Notes on an antibody interface with a DUF2993 domain-containing protein

The site considered here asks an antibody to do several jobs at once. Part of the target surface is greasy, built from proline, phenylalanine, isoleucine and alanine. Close by lie two lysines, whose positive charges need a suitable partner, and a glutamate of the opposite charge. Threonines, an asparagine and a glycine add polar groups and exposed backbone. A binder must cover the greasy part without leaving the polar and charged groups unsatisfied, and the problem is to find which side chain suits which spot.

The target is a DUF2993 domain-containing protein from the PVC group of bacteria, and the binder is an antibody Fv, with a heavy chain (HC) and a light chain (LC). Every structure and binding effect below was computed, not measured; however plausible, they are all predictions.

Target sequence: MTLSDVEIMAAATRAFEANKANIPAEARGKVKNLTLAFRPDTVVITGTLSMGFIPMPFEAHCEPSVRPDGETLALRIAKVKAAFFTGDGSSILSALMNQLQAVPEVAAENDTLLVRLPQLLARRGVAVEGRLSDVRVEPGALHVAIN

Starting antibody: VH: EVQLQQSGPELVQPGASVKISCKTSGYIPKDSAMHWVKQSHGKSLEWIGGILTGSGVTSYKQSFKDKATLTVDKSSSTAYMELNSLTSEDSAVYYCATTFFDYWGQGTLVTVSA VL: DILLTQSPAILSVSPGERVSFSCRASQSVKKELHWFQQRINGSPRLLIEYVSDSMSGIPSRFSGSGSGTDFTLTINSVESEDIADYYCQQTYEAPVTFGSGTKLEIK

Structure prediction before any mutation:
């Protein structure tokens, strides 16, 4: 199975919009303009973090893997880059994790996002038959092996 | 494939002002920054400040707050730095660089003659 | 402001030798330390970000290490195209600052 960054971004956007009311009021709107890009061996989440009145562009670089349950795509956030320098990336990581967990198919475990990929794709009418067994990232594409 | 093209070299009198341009081509994220960096002859690199190209919000090193003014023109994808009240200490090469310093312009030489 | 001190100012080595560049920060910058190469008449080029992460297209002979206040850039077998000035940079807090630089010469 091959998924483009455009297709996954469309699915994630729909899921986020459907669930944004679940975000706690103090966390709402801190992270904006989220996009995904697929680079060699890396899933890149880009966006803007509002730190008071200062919008701070960031990139979170994630290492993808499949969990043994055959249903979970794990995205371990290995690196966070920020444009205007107000410390390390830990506040960006926390804000990103808090906001993405509003989506029921997404959970957080330490520095890792756990995505129930078959359920997320089902919102787009894409049926995944079988178990996720492996994942590879190439520019513009996520390759997911199904057994 | 981001490319940054800066305006050409400037030879100016003390007390004058100059405005350096930095035009971006290629793919650019909506929420980006442009940094400006000074390099005096035979010396290291000195960060002047940065500007968010979407909002126009600026941040300056304190020593440049009264020297440099950063602006953007979103319609032409061009960032600008104006240097005022030039002295011989302002003679340097000036660079623009993208959000994470991964792409740099070719540099603009400013020479302030006596 | 965070001062980055690079030593030595000049490294003069023969082709094929291993060379190390030192960068010491006046306070911890954690892992927000990056390395640039600048060839004569060229713009700075980002080699390594976040201490050890090589940029795309950078030869494998370049590597970085360290944390906190002490950082090292290493070229494990110097080539003639490596003749350049090398700078460290911190992005941990504003203002962004650069080291004084180390010039690499080939004998």
């Amino acid at each position: 199975m091959t998924l483009s960054d455009v297709e996954i971004m469309a699915a994630a956007t729909r899921a986020f919009e459907a669930n944004k009311a679940n975000i706690p009021a103090e966390a709402r709107g801190k992270v904006k303009n989220l996009t995904l890009a697929f680079r060699p061996d890396t899933v890149v989440i880009t966006g803007t973090l509002s730190m008071g009145f200062i919008p701070m562009p960031f990139e979170a670089h994630c290492e993808p893997s499949v969990r043994p349950d055959g249903e979970t795509l794990a995205l371990r956030i290995a690196k966070v880059k920020a444009a205007f320098f107000t410390g390390d990336g830990s506040s960006i990581l926390s804000a990103l994790m808090n906001q993405l967990q509003a989506v029921p198919e997404v959970a957080a475990e330490n520095d890792t996002l756990l995505v129930r990929l078959p359920q997320l794709l089902a919102r787009r009418g894409v049926a995944v038959e079988g178990r996720l067994s492996d994942v590879r990232v190439e520019p513009g594409a996520l390759h997911v092996a199904i057994n | 494939e981001v490319q940054l093209q800066q305006s050409g070299p400037e030879l100016v009198q003390p007390g004058a002002s100059v405005k350096i341009s930095c035009k971006t081509s290629g793919y650019i994220p909506k929420d980006s920054a442009m940094h400006w960096v000074k390099q005096s002859h035979g010396k290291s690199l000195e960060w002047i400040g940065g500007i968010l190209t979407g909002s126009g919000v600026t941040s300056y090193k304190q020593s440049f707050k009264d020297k440099a003014t950063l602006t953007v023109d979103k319609s032409s994808s061009t960032a600008y730095m104006e240097l005022n009240s030039l002295t011989s200490e302002d003679s340097a090469v000036y660079y623009c660089a993208t959000t994470f310093f991964d792409y740099w312009g070719q540099g603009t030489l400013v020479t302030v003659s006596a | 402001d965070i001062l980055l001190t690079q030593s030595p100012a000049i490294l003069s080595v023969s082709p094929g030798e291993r060379v190390s560049f030192s960068c010491r920060a006046s306070q911890s910058v954690k892992k927000e330390l990056h390395w640039f190469q600048q060839r004569i008449n060229g713009s700075p080029r980002l080699l390594i970000e976040y201490v050890s992460d090589s940029m795309s297209g950078i030869p494998s002979r370049f590597s970085g290490s360290g944390s906190g206040t002490d950082f090292t850039l290493t070229i494990n077998s110097v080539e003639s195209e490596d003749i350049a000035d090398y700078y460290c940079q911190q992005t941990y807090e504003a203002p962004v600052t650069f080291g004084s630089g180390t010039k690499l010469e080939i004998k």

Residues are numbered sequentially along each chain, not by an antibody numbering scheme. Binder residues carry the label HC or LC.

In the starting model, HC F100 lay on the target's F58, E59, K81 and A82, while HC L52 covered P55, P57 and F84. HC D31 hydrogen-bonded to the target's N33 and T48. On the light chain, E49 formed salt bridges with the target's K79 and K81, D53 formed one with K79, and K30 formed one with D88. Each mutant below was built on the best design so far, called the current lead.

The first mutant carried HC V57W, in CDR-H2. The mutation was predicted to strengthen binding to the target. Valine had touched only the target's P55; the tryptophan packed against I54 and F84 instead. LC E32 also gained a contact with the target's G87. A plausible reason is that the larger aromatic side chain covered more of the greasy surface. V57W was carried forward.

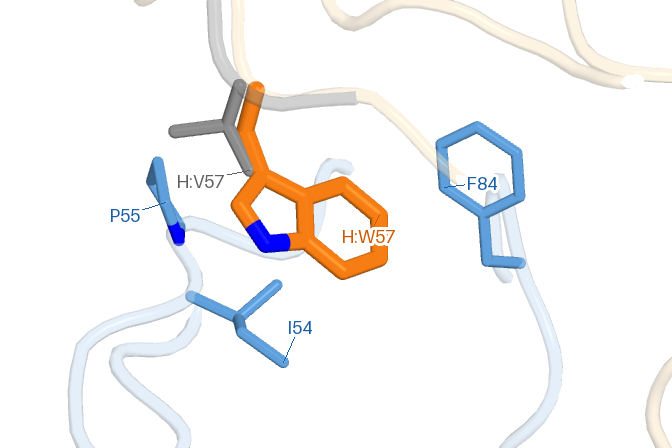
Close-up of HC V57W with the target's I54, P55 and F84, showing the old side chain in gray, the new one in orange and the target residues in blue. Here and below, any dashes link polar atoms that lie close in one sampled model; the description keeps to bonds found in a majority of the models.

The second mutant carried HC F100S, in CDR-H3. In the modelling, F100S appeared to compromise binding severely. The phenylalanine had packed on the target's E59, K81, A82 and A83. With serine there, the complex could no longer be modelled with confidence, so no new contacts can be read from it. Serine is small and polar, and probably could not replace the broad greasy contact of the ring. The current lead kept F100.

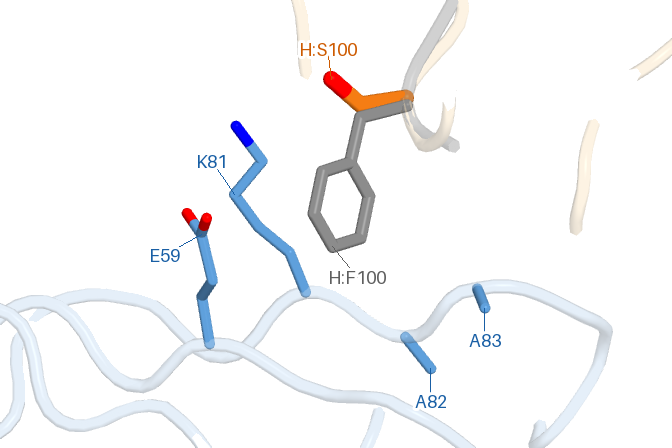
Close-up of HC F100S, laid onto the earlier design's pose, with the target's E59, K81, A82 and A83.

The third mutant combined four mutations: HC D31N in CDR-H1, HC F100Y in CDR-H3, LC E32H in CDR-L1 and LC T91N in CDR-L3. With all four applied, binding to the target was presumably enhanced. HC D31 had bonded to the target's N33 and T48 and touched P57; N31 bonded to T46, T48 and the backbone of N33, and packed on G47. HC Y100 kept the contacts of the phenylalanine, added F58, and gained hydrogen bonds to the backbone of F58 and E59. LC E32 had only packed on G87, whereas H32 packed on T86 and G87 and bonded to the backbone of G87. LC T91 had made only slight contact with F85; at N91, the antibody backbone bonded to the backbone of T86. The added hydrogen bonds may explain the gain, but the four changes came together and none can be credited alone. All four joined the current lead.

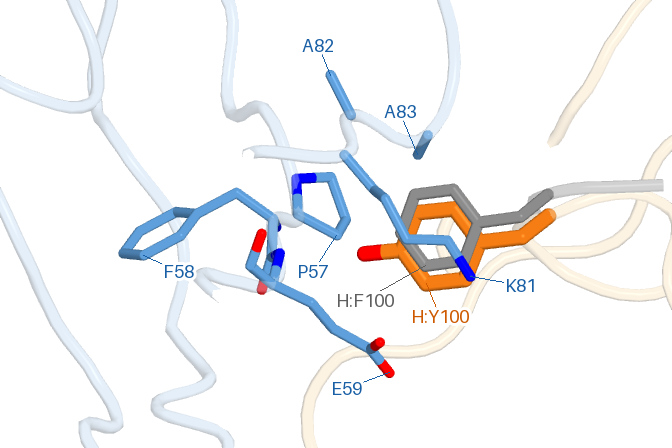
Close-up of HC F100Y with the target's P57, F58, E59, K81, A82 and A83.

The fourth mutant carried LC E49Q, at a framework position beside CDR-L2. Given this mutation, the antibody would likely bind the target far worse. Glutamate had formed salt bridges with both K79 and K81 of the target; glutamine kept only a hydrogen bond to K81. HC N31 gained a bond to the backbone of T48, which evidently did not compensate. The likely reason is charge: glutamine is close to glutamate in size but neutral, and it faced two positive lysines. E49 stayed in the current lead.

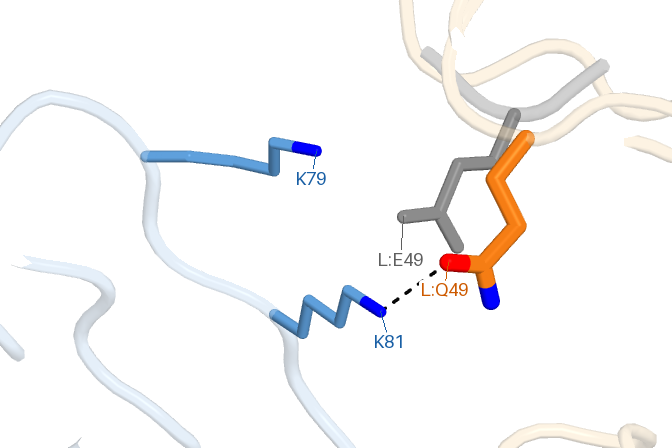
Close-up of LC E49Q with the target's K79 and K81.

The fifth mutant carried LC N91T, which returned one CDR-L3 position to its starting residue. Binding after N91T was predicted to be weaker. The backbone bond to the target's T86 disappeared, leaving T91 in slight contact with F85. Changes also appeared at a distance: HC N31 lost its bonds to T46 and the backbone of N33, and HC H35 lost its bond to the backbone of A83. In exchange, HC N31 packed on P57, and HC W47 and LC V96 packed on F85. The drop fits a net loss of hydrogen bonds, though the bond at position 91 was made by the backbone, so side-chain chemistry does not directly explain its loss. The current lead kept N91.

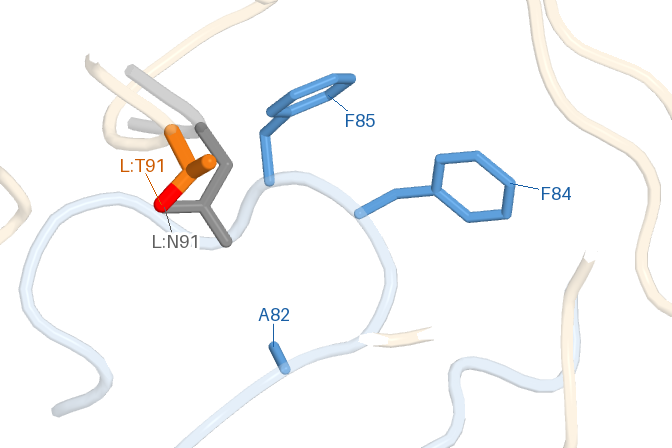
Close-up of LC N91T with the target's A82, F84 and F85.

The sixth mutant carried HC Y100N. The mutation was predicted to weaken binding to the target greatly. Tyrosine had packed on the target's F58, E59, K81, A82 and A83 and bonded to the backbone of F58 and E59. With asparagine, no reliable placement of the antibody emerged. Asparagine can form hydrogen bonds but has no aromatic ring, which suggests that polarity alone was not enough here. Y100 was retained.

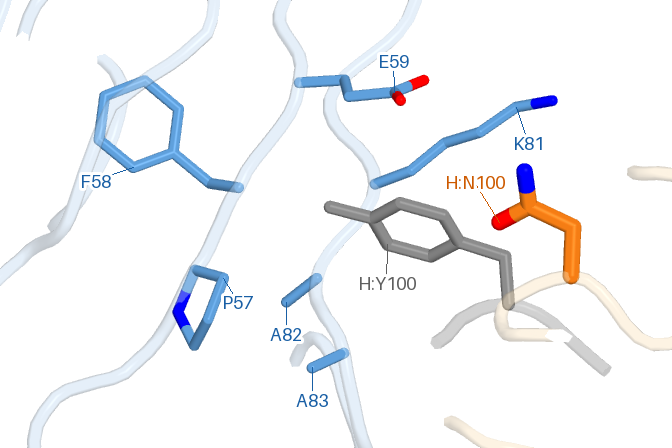
Close-up of HC Y100N with the target's P57, F58, E59, K81, A82 and A83.

The seventh mutant carried HC W57V, undoing the first mutation in the context of the newer lead. In the modelling, W57V appeared to be neutral. Tryptophan had packed on the target's I54, P55 and F84, while valine touched only P55. The contacts shrank, yet the prediction hardly moved, so the benefit of tryptophan seen earlier seems to depend on the rest of the interface. The current lead kept W57.

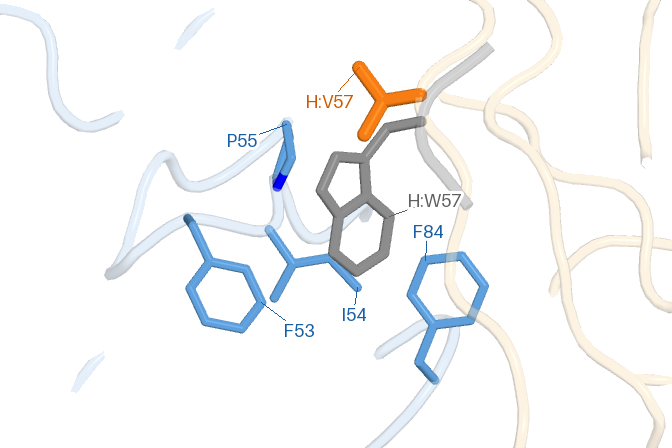
Close-up of HC W57V with the target's F53, I54, P55 and F84.

The eighth mutant carried HC Y100V. With Y100V applied, binding to the target was presumably much reduced. The tyrosine's packing against F58, E59, K81, A82 and A83 and its bonds to the backbone of F58 and E59 were the contacts at stake, and again the complex could not be modelled with confidence. Valine is greasy, as phenylalanine is, but smaller and not aromatic, so the ring itself probably matters at this position. Y100 stayed.

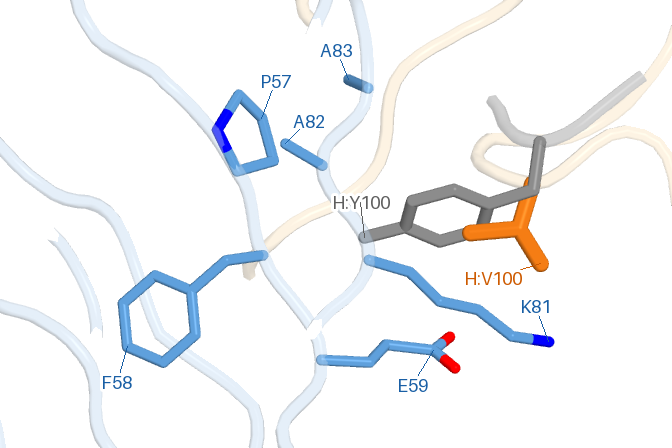
Close-up of HC Y100V with the target's P57, F58, E59, K81, A82 and A83.

The ninth mutant carried LC Y50T, in CDR-L2. Given Y50T, the antibody would likely bind the target better. Tyrosine had packed on the target's K79 and K81; threonine touched only K79, and HC Y100 lost its contact with A83. The mutant thus made fewer contacts and was still favored, which the contacts do not explain. Y50T was carried forward.

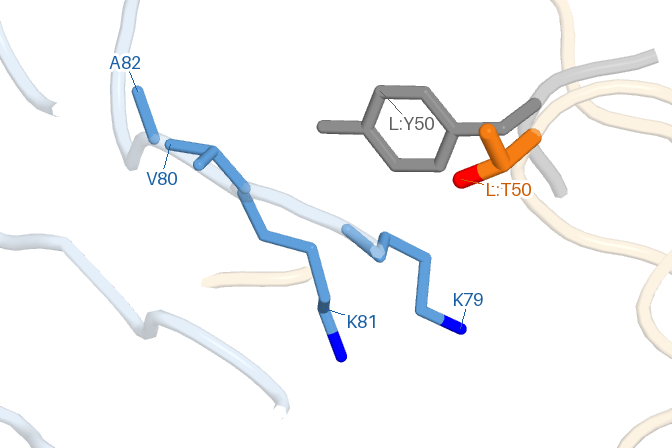
Close-up of LC Y50T with the target's K79, V80, K81 and A82.

The tenth mutant carried HC K30T, in CDR-H1. Binding after K30T was predicted to be about the same. Both lysine and threonine packed on the target's N33, and no other contact changed. Lysine's positive charge had no listed partner on the target, which may be why its removal cost little. K30 stayed in the current lead.

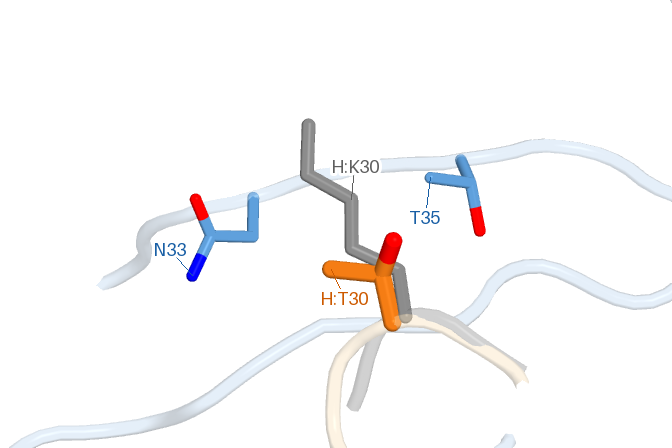
Close-up of HC K30T with the target's N33 and T35.

The eleventh mutant carried LC Y92L, in CDR-L3. The mutation was predicted to weaken binding to the target. Before and after, residue 92 packed on the target's G87 and made a backbone-to-backbone hydrogen bond with it. Leucine therefore kept every listed contact, and the loss remains unexplained by them. The current lead kept Y92.

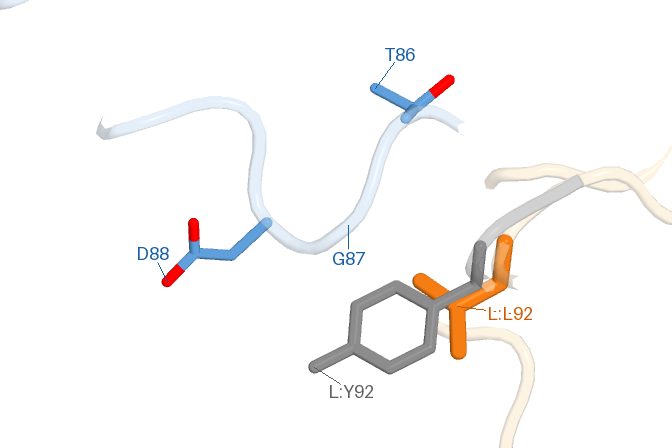
Close-up of LC Y92L with the target's T86, G87 and D88.

The twelfth mutant combined HC N31L and HC A33L in CDR-H1, HC T99I in CDR-H3 and LC V96A in CDR-L3. In the modelling, this set appeared to compromise binding severely. HC N31 had bonded to T46, T48 and the backbone of N33; L31 only packed, on N33, T48 and P57. HC A33 had packed on F84, but L33 made slight contact with A83. HC I99 kept the threonine's contact with A83 and added P57, and LC A96 packed on F84, which V96 had only grazed. Elsewhere, HC H35 lost its bond to the backbone of A83, and HC L52 and W57 lost F84. New contacts from HC W47 to F84 and LC H32 to F85, and a bond from LC N91 to the backbone of A83, did not make up for this. Leucine's side chain cannot form hydrogen bonds, so N31L may have contributed, but the four effects cannot be separated. None was kept.

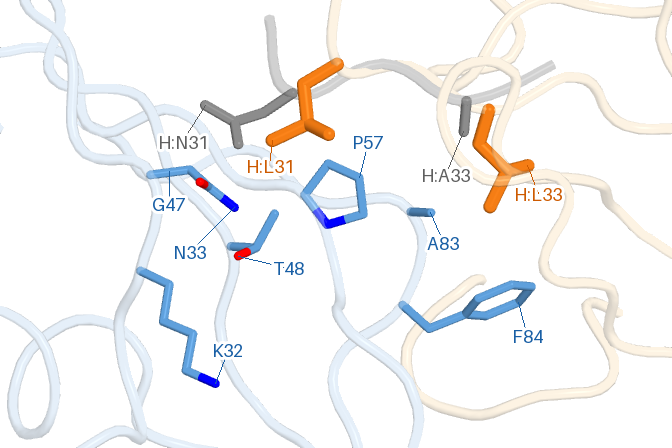
Close-up of HC N31L and HC A33L with the target's K32, N33, G47, T48, P57, A83 and F84.

The thirteenth mutant carried LC A94G, in CDR-L3. With A94G applied, binding to the target was presumably maintained. Alanine and glycine each made only slight contact with the target's F85. The mutation removed a single methyl group from a spot with little contact, which fits the small effect. A94 stayed.

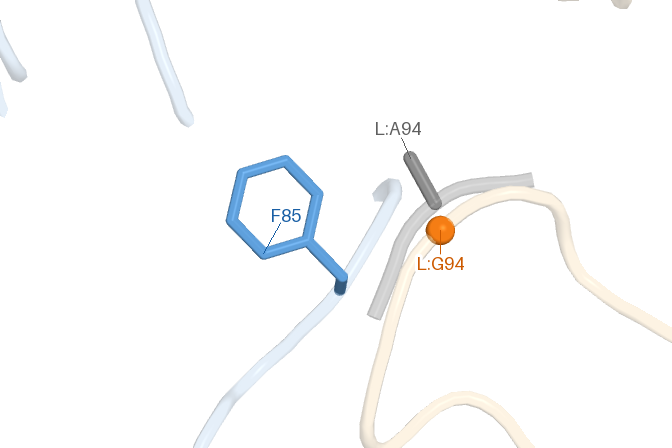
Close-up of LC A94G with the target's F85.

The fourteenth mutant combined HC N31D, HC Y100F, LC H32N and LC N91T. Given these four, the antibody would likely bind the target worse. HC D31 bonded to N33 and T48 and packed on P57, losing the asparagine's bond to T46. HC F100 kept the tyrosine's packing on F58, E59, K81 and A82 but lost both bonds to the target backbone. LC N32 matched the histidine's contacts with T86 and G87. LC T91 kept the backbone bond to T86 but lost the asparagine side chain's bond to the backbone of A82. Lost hydrogen bonds are a reasonable explanation, with the blame shared among changes that were never separated. The current lead stood.

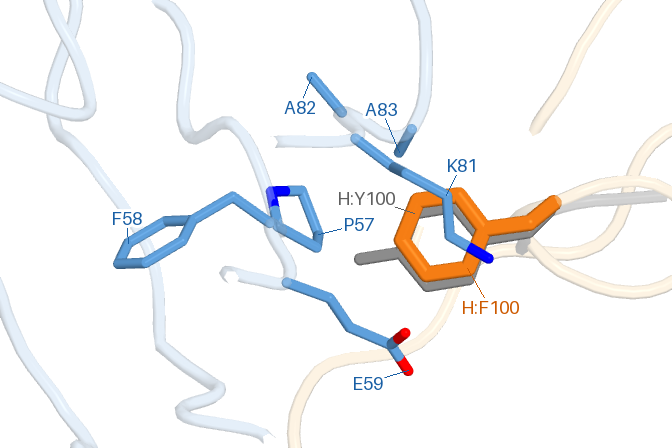
Close-up of HC Y100F with the target's P57, F58, E59, K81, A82 and A83.

The best design overall was therefore the lead established by LC Y50T. It carried HC D31N, V57W and F100Y and LC E32H, Y50T and T91N, and was predicted to bind far better than the starting antibody.

Final antibody: VH: EVQLQQSGPELVQPGASVKISCKTSGYIPKNSAMHWVKQSHGKSLEWIGGILTGSGWTSYKQSFKDKATLTVDKSSSTAYMELNSLTSEDSAVYYCATTYFDYWGQGTLVTVSA VL: DILLTQSPAILSVSPGERVSFSCRASQSVKKHLHWFQQRINGSPRLLIETVSDSMSGIPSRFSGSGSGTDFTLTINSVESEDIADYYCQQNYEAPVTFGSGTKLEIK

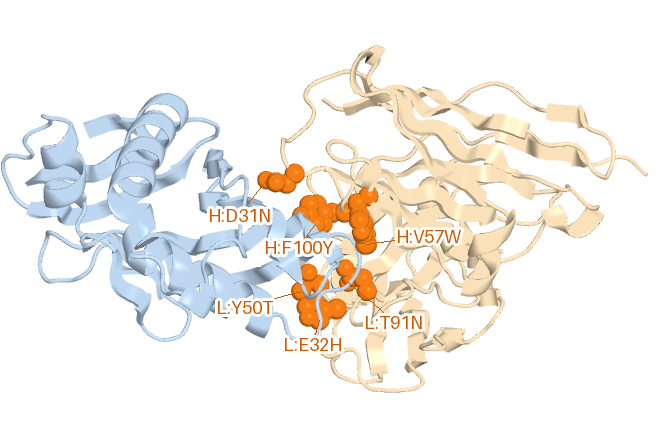
The whole final complex, with the target in pale blue, the binder in pale orange and the side chains that differ from the start shown as orange spheres.

What, then, does this target want from a binder? The predictions most clearly favor an aromatic residue at HC 100, against the target's F58, E59, K81 and A82. Serine, asparagine and valine all failed badly there. Tyrosine may improve on phenylalanine through its bonds to the target backbone, but those two were compared only alongside other changes. The predictions also favor a negative charge at LC 49, facing K79 and K81; even the neutral look-alike glutamine was costly. LC D53 makes a similar salt bridge with K79 and is worth keeping, though it was never tested.

At HC 31, a polar residue that can bond around N33, T46 and T48 looks preferable, with asparagine perhaps better than aspartate and leucine a doubtful choice; all of that evidence comes from combined mutations. At LC 91, asparagine was favored over threonine when tested alone. At LC 92, tyrosine was favored over leucine, for reasons the contacts do not show. At LC 50, threonine was favored over tyrosine, a reminder that more contact is not always better.

Other positions are more forgiving. Tryptophan at HC 57 helped at first, but valine later did about as well. HC 30 tolerated lysine or threonine, and LC 94 alanine or glycine. The predictions advise against giving up the ring at HC 100 or the charge at LC 49, and urge caution about placing larger greasy residues in CDR-H1 where small or polar ones already fit.